Engineer: A proline lies on a strand of our target, the YCII-related domain-containing protein from Bacillota, with a small helical binder leaning against it.

The target's sequence is: MKKFIVQLSNKQRELMTEALITGHVTYLKRLKREGVLSFCGPCVDGTAFMMIQAASLKEAKDYVENDPFSKVDYYIDRKIVEIEEANEENNFLMADVLNSLRQKSK

The starting binder is: NAYEKLKGMMADLDIEEKIQFVEFVFAFILDEEDFEEFREKIEDVKNLEELIELLEDFIEEIEKDDGDDENVVKIIKSLLKILEEIEEEQ

In silico complex, binder last:
């Protein structure tokens, strides 16, 4: 499974309805339950962010486009990019560099 | 029925979760500048009565100002009504 950052922007506040909110929340709960959604939230600058897992960029796009928000273009701009997670277990992606440096610094 | 779905989602939340949910909804319906101001006000809310009062004050201010989008006002009024119904059922 690959990880994708979803950046949502250019929101259309006037399109918001009770049905859209409940549909969006219901969809997010489904994605969370299925292991697709890691976390998400509206950002202070009026954009929104999602971290999702999918087998491919095409599948990630399908998850985003099936969101009730996307079906009405609540966020007009929807950008999806694959990310490689940096964490303590991979030394924030520095494992190969550190190994190379250790061998040369003798 | 959207109202009943929304009430159902909120009824199971504790007070901290209710506050977070209201903030979540407001992030969608407010622009950046108004949302930053709203965040400062809701940060001090500690209980259901204060949350209800915050929404009452916000609605009063919106209705006096410039007639914002009716959908936005309707959503906020639905949240308020739901919270009042929950308070009465305690």
């Amino acid at each position: 499974m690959k990880k994708f950052i979803v950046q949502l922007s250019n929101k259309q506040r006037e399109l918001m309805t009770e049905a859209l909110i409940t549909g969006h929340v219901t969809y997010l709960k489904r994605l969370k339950r299925e292991g697709v959604l890691s976390f998400c939230g509206p950002c202070v600058d009026g954009t929104a962010f999602m971290m999702i897992q999918a087998a491919s960029l095409k599948e990630a796009k399908d998850y985003v486009e099936n969101d009730p928000f996307s079906k009405v273009d609540y966020y007009i701009d929807r950008k999806i990019v694959e990310i490689e997670e940096a964490n303590e277990e991979n030394n924030f992606l520095m494992a190969d560099v550190l190994n190379s440096l250790r061998q040369k610094s003798k | 029925n959207a109202y009943e779905k929304l009430k159902g989602m909120m009824a199971d939340l504790d007070i901290e979760e209710k506050i977070q949910f209201v903030e979540f909804v407001f992030a969608f319906i407010l622009d950046e500048e108004d949302f930053e101001e709203f965040r400062e006000k809701i940060e001090d809310v500690k209980n259901l009565e204060e949350l209800i009062e915050l929404l009452e004050d916000f609605i009063e201010e919106i209705e006096k100002d410039d007639g914002d989008d009716e959908n936005v006002v309707k959503i906020i009024k639905s949240l308020l009504k739901i919270l009042e119904e929950i308070e009465e059922e305690q």

How do they fit together?

Analyst: That proline is the target's P42, contacted by the binder's F24, A27 and F28. F28 also reaches the target's M16, F69, Y74 and Y75, while the binder backbone around it hydrogen bonds to target K11 and R13. The binder's first and fifth helices cover the target stretch from E14 to V25. All structures here are computed, and each mutation's effect is inferred from how a prediction rates the interface, with nothing measured.

Engineer: Taking that design as the current lead, what do F28D, E36K and V72A do together?

Analyst: The mutant ranks lower, and it cannot be placed confidently on the target. Binder E36 and V72 only graze target V44 and R13, whereas F28 nestles among aromatic and nonpolar side chains. A short, charged aspartate there is the likeliest problem, though it isn't tested alone.

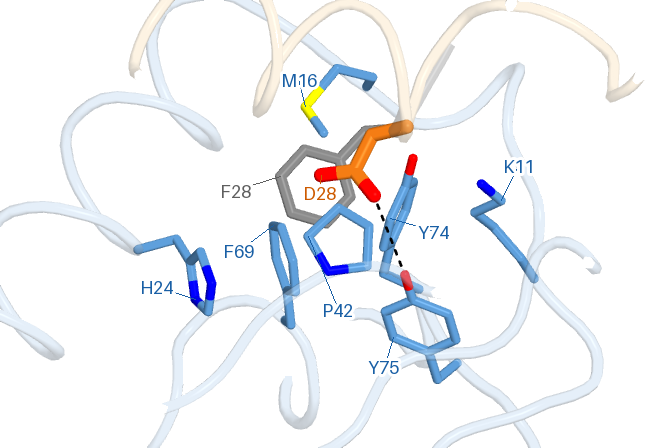
F28D beside target M16, P42, F69, Y74 and Y75, with the old side chain gray, the new one orange and target residues blue. Throughout, dashed lines are the polar contacts of just the one model drawn; only those that persist from model to model count as bonds in the text.

Engineer: What about F35W, in the third helix?

Analyst: It is predicted to boost binding. The binder's phenylalanine makes no consistent target contact, but tryptophan reaches target P42 and V44. Its larger ring probably bridges a gap to this nonpolar patch, even as binder F28 loses touch with target Y75. This mutant becomes the current lead.

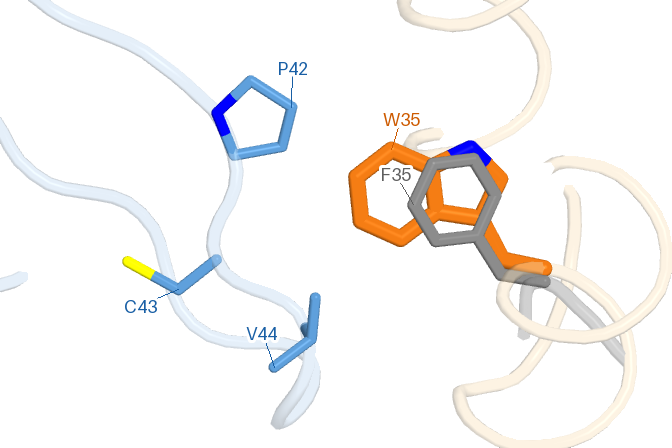
F35W with target P42, C43 and V44.

Engineer: And N71D, in the fifth helix?

Analyst: Predicted binding is far weaker, with no reliable placement of the binder. In the current lead, N71 only brushes target E14, M16 and T17. Aspartate has a similar shape, but it cannot donate a side-chain hydrogen bond and brings negative charge near E14. Either could matter.

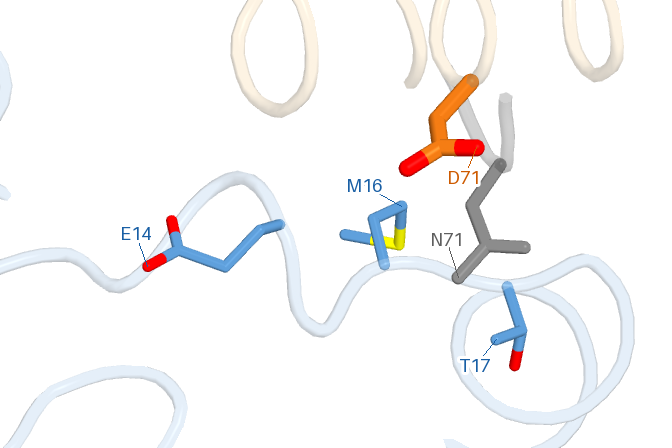
N71D with target E14, M16 and T17.

Engineer: How does F28Y with E32D fare?

Analyst: It ranks much lower, and the docking is again uncertain. Binder F28 rests against target M16, H24, F69 and Y74, where an added hydroxyl may not fit. Binder E32 lies along target D45 and G46, and shortening it could put its charge awkwardly near D45. The two effects can't be separated.

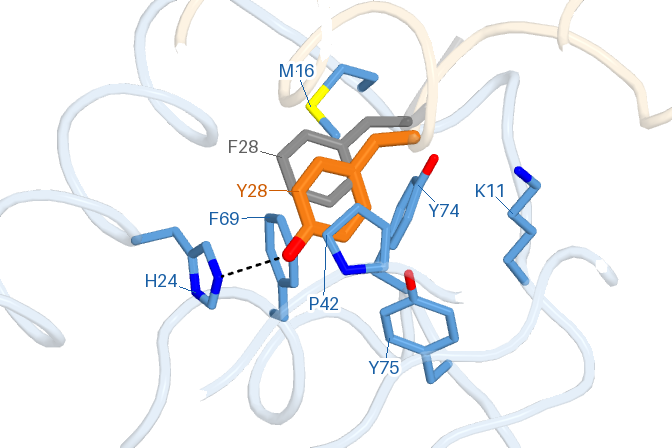
F28Y with target M16, H24, F69 and Y74 among the surrounding residues.

Engineer: What happens with S78K, in the fifth helix?

Analyst: The predicted effect is negative. The binder's serine hydrogen bonds to target E18, and lysine replaces that with a salt bridge. Nearby, though, binder I75 loses contact with target I21. An exposed charge pair may not repay that disturbance, even with some contacts gained elsewhere.

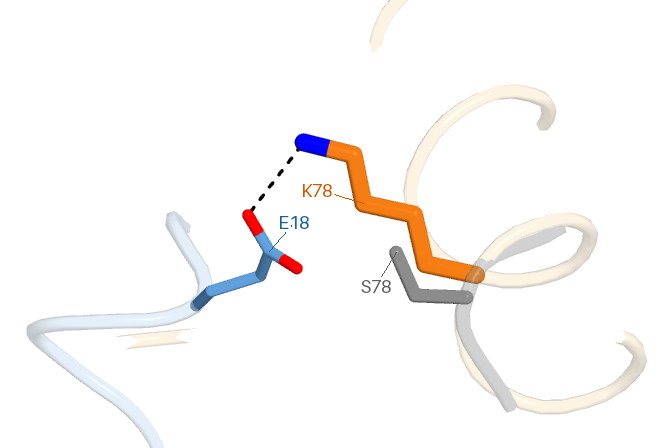
S78K with target E18.

Engineer: And E32L, in the third helix?

Analyst: That is predicted to diminish binding. Leucine still touches target D45 but gives up G46, and binder W35 comes away from target P42. A bulky hydrophobic group probably suits this acidic loop poorly and may shift the neighboring tryptophan.

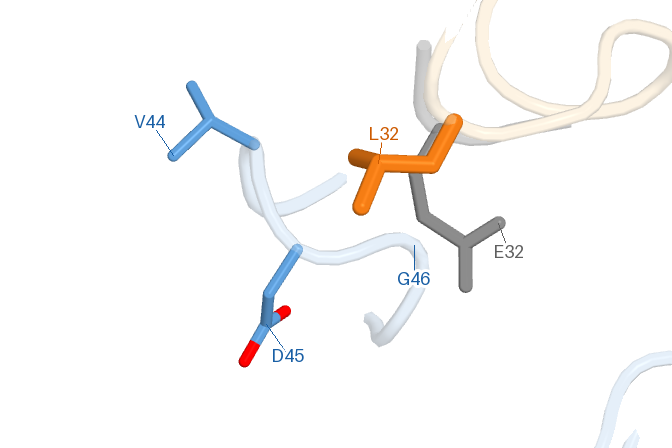
E32L with target V44, D45 and G46.

Engineer: What about E32Y together with D69F?

Analyst: The pair ranks lower. Binder Y32 keeps target D45 but not G46, and the new phenylalanine in the binder's loop lies against target R13, where aspartate met E14. Both put large rings beside charged residues, a plausible mismatch, but neither is isolated.

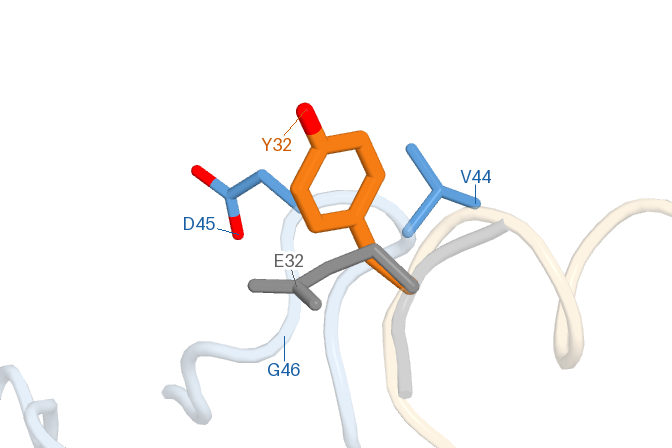
E32Y with target V44, D45 and G46.

Engineer: What do A27G and I29V do, in the second helix?

Analyst: Predicted binding is stronger. Both binder positions keep their backbone hydrogen bonds, to target K11 and R13 respectively. Glycine gives up alanine's contact with target P42, while valine holds target M16 and adds I21. Binder F28 loses some packing, but the first helix gains contacts with target E18. Smaller side chains may let the binder settle differently, though the credit can't be divided. Both mutations join W35 in the current lead.

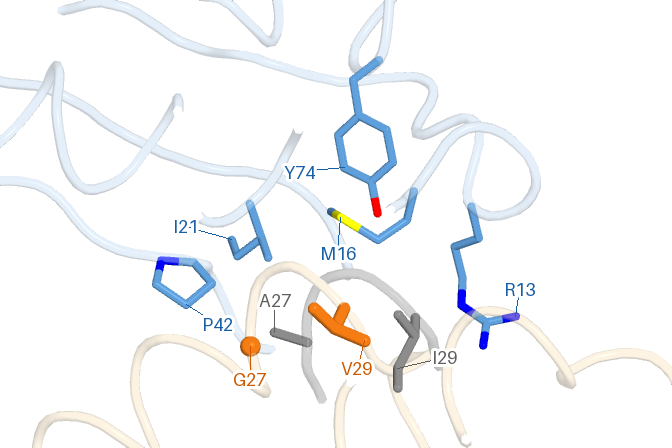
A27G and I29V with target R13, M16, I21, P42 and Y74.

Engineer: And V29A with E32A?

Analyst: The ranking is essentially unchanged. Binder A29 keeps the backbone bond to target R13 but loses M16 and I21. A32 still touches target D45, without glutamate's hydrogen bond to the G46 backbone. Binder F28 gains a backbone bond to target K11, which may compensate. Neither original side chain looks essential, but the current lead stays.

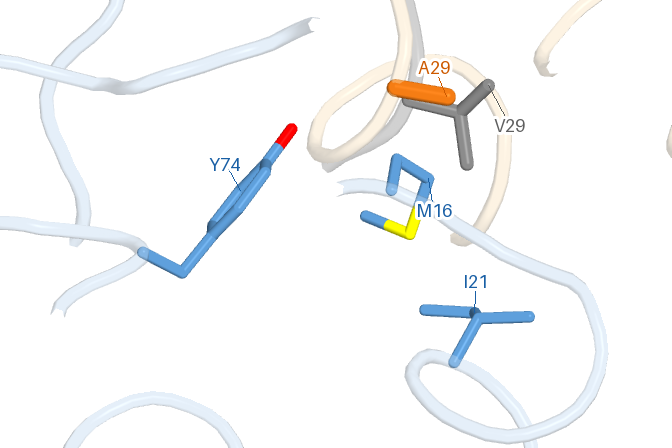
V29A with target M16, I21 and Y74.

Engineer: How about F24I, V25T and G27V, all in the second helix?

Analyst: The predicted effect is strongly negative. Binder F24 spans target L28, C40 and P42, whereas isoleucine reaches only P42. The more polar T25 hardly meets target I21, on which valine packed. Binder V27 keeps the K11 backbone bond and adds contact with target P42. Lost nonpolar packing is a reasonable explanation, although crowding at position 27 could contribute.

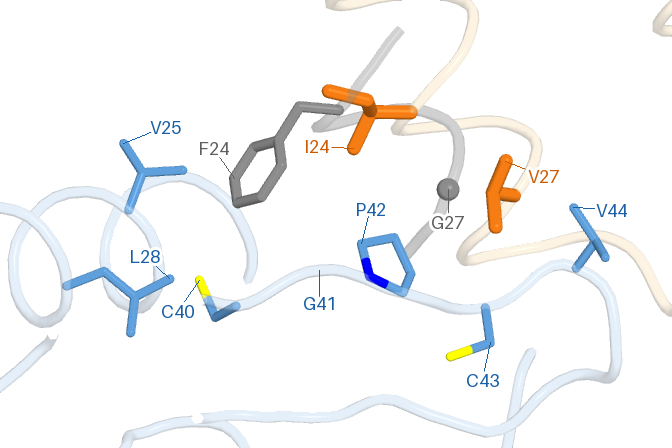
F24I and G27V with target L28, C40, P42 and their neighbors.

Engineer: What comes of L6V with V72T?

Analyst: This mutant ranks lower. In the binder's first helix, the shorter V6 keeps target T22 but loses E18. In the fifth, T72 hydrogen bonds to target R13, which valine only skimmed. Meanwhile, binder N71 loses its bond to R13's backbone, and binder Y3 its backbone bond to E18. Together, the losses apparently outweigh the new bond.

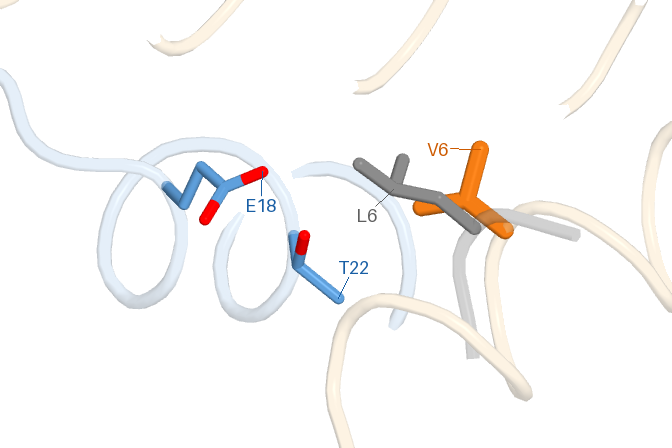
L6V with target E18 and T22.

Engineer: And N71A?

Analyst: It is predicted to diminish binding. In the current lead, binder N71 hydrogen bonds to the backbone of target R13 and M16. Alanine cannot, and scarcely reaches M16. Since aspartate also fares poorly, the neutral amide seems to suit this stretch of target backbone.

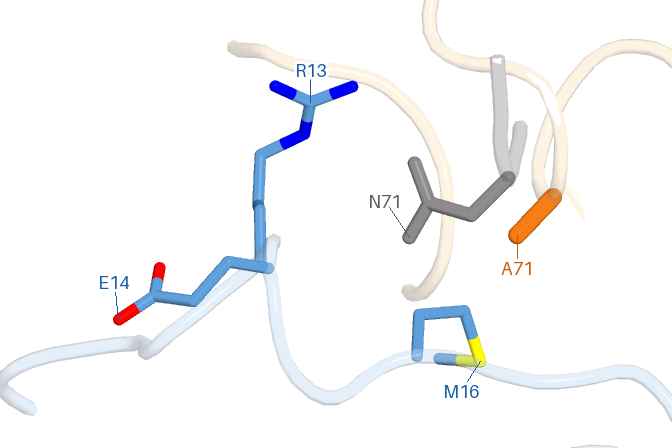
N71A with target R13, E14 and M16.

Engineer: What does F24L do?

Analyst: Predicted binding is much weaker. Like isoleucine, leucine keeps target P42 but loses L28 and C40, and the binder's first-helix contacts rearrange. Here the mutation stands alone, suggesting that hydrophobicity isn't enough and the site needs the reach of a flat ring.

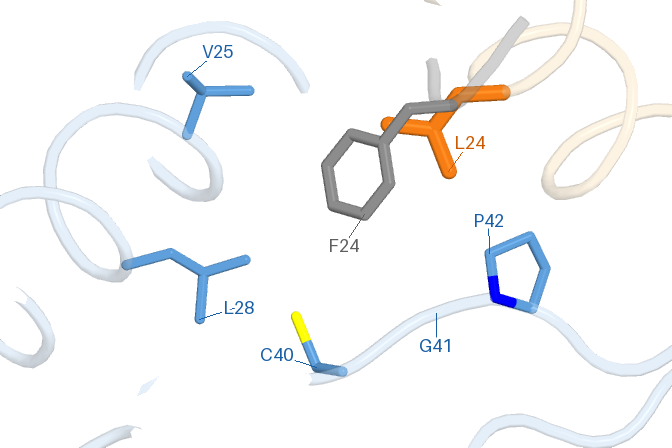
F24L with target L28, C40, P42 and their neighbors.

Engineer: How do A2G, F28H and I75F fare together?

Analyst: They rank higher. Binder H28 keeps phenylalanine's packing on target P42, F69 and Y75 and its backbone bond to Y74, while losing I21, H24 and G41. It adds a hydrogen bond to Y75 and a backbone bond to target K11. Binder F75 covers target M16, T17, E18 and I21 as isoleucine did, with a broader side chain. Binder G2 makes only faint contact where alanine packed on target E18 and T22. A compact ring that can hydrogen bond may help at position 28, but no mutation is isolated. All three enter the current lead.

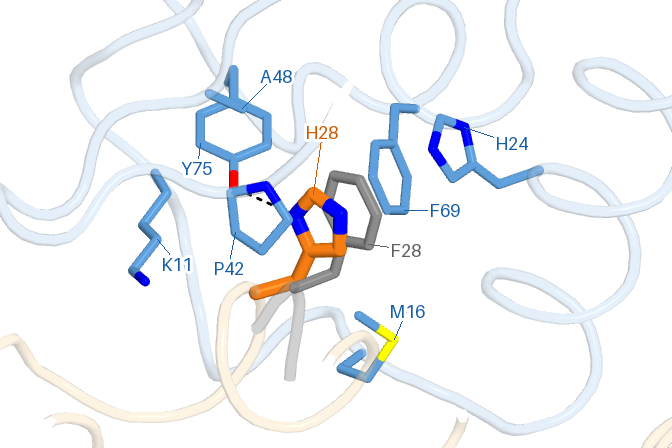
F28H with target K11, P42, F69, Y75 and their neighbors.

Engineer: What about F21I with L30F?

Analyst: The predicted effect is large and negative. The binder's F21 rests on target V25, while isoleucine there has no lasting target contact. Binder F30, in the loop after the second helix, keeps leucine's backbone bond to target K11. Binder W35 also slips off target P42 and C43, so either mutation may be unsettling how the helices sit.

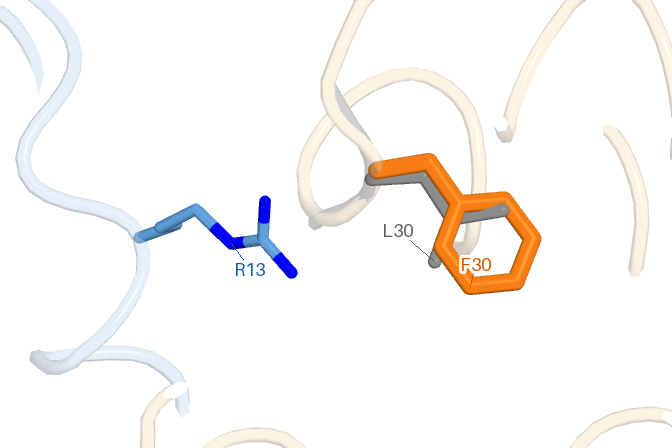
L30F with target R13.

Engineer: And R39A with D69I?

Analyst: Predicted binding is weaker. Binder R39, in the third helix, has only a glancing contact with target V44, which alanine loses. Binder I69 leaves target E14 and just brushes R13. Removing aspartate's like-charge pairing with E14 might be expected to help, so the contacts don't readily explain this result.

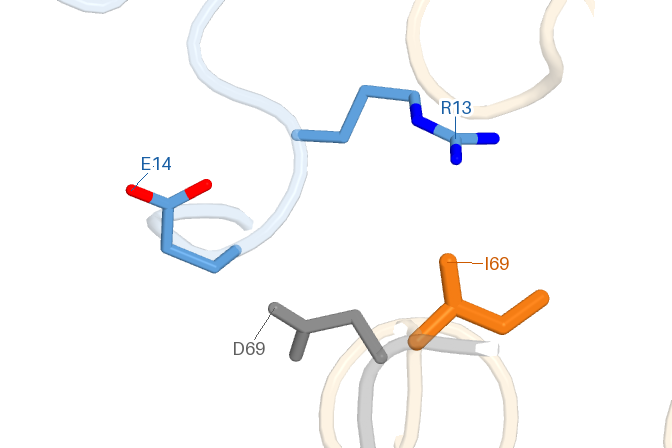
D69I with target R13 and E14.

Engineer: What does E32P do?

Analyst: It ranks about level with the current lead, which is kept. Proline touches target D45 as glutamate does, although binder F21 loses target V25. The position lies near the start of the binder's third helix, where proline is often tolerated, and the charge seems dispensable.

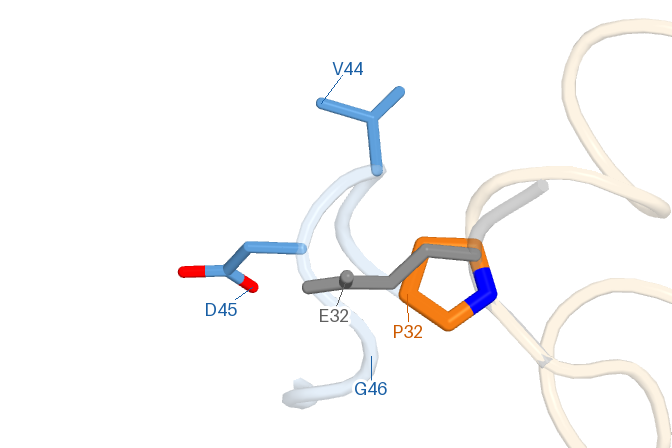
E32P with target V44, D45 and G46.

Engineer: Which design comes out best overall?

Analyst: The one carrying A2G, A27G, F28H, I29V, F35W and I75F. It ranks far higher than the starting binder, with a confidently predicted interface.

Its sequence is: NGYEKLKGMMADLDIEEKIQFVEFVFGHVLDEEDWEEFREKIEDVKNLEELIELLEDFIEEIEKDDGDDENVVKFIKSLLKILEEIEEEQ

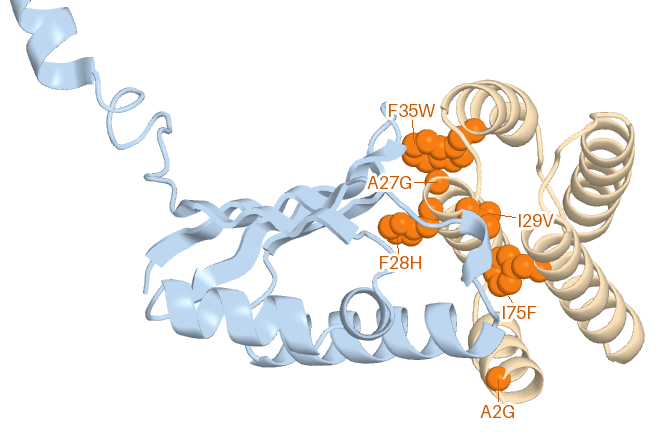
The final complex, with the target pale blue, the binder pale orange and the side chains that differ from the start as orange spheres.

Engineer: So what does this target want from a binder?

Analyst: The predictions favor rings around the target's P42: phenylalanine at binder position 24, tryptophan at 35, and histidine or phenylalanine at 28, which also meets target F69 and Y75. The binder backbone from 27 to 30 hydrogen bonds to target K11, R13 and Y74, and small side chains at 27 and 29 suit it.

Along target E14 to V25, they favor asparagine at binder position 71 for backbone hydrogen bonds and serine at 78 against E18. The best design covers the rest with its nonpolar L6, M9, F21, V25 and F75, though these are never varied alone.

They disfavor aliphatic replacements at binder position 24, aspartate or alanine at 71, lysine at 78, and leucine at 32, which otherwise tolerates compact residues such as proline. With less certainty, because other mutations accompany them, they also argue against aspartate or tyrosine at 28, large rings at 30 and 32, hydrophobic replacements at 69, and giving up the ring at 21.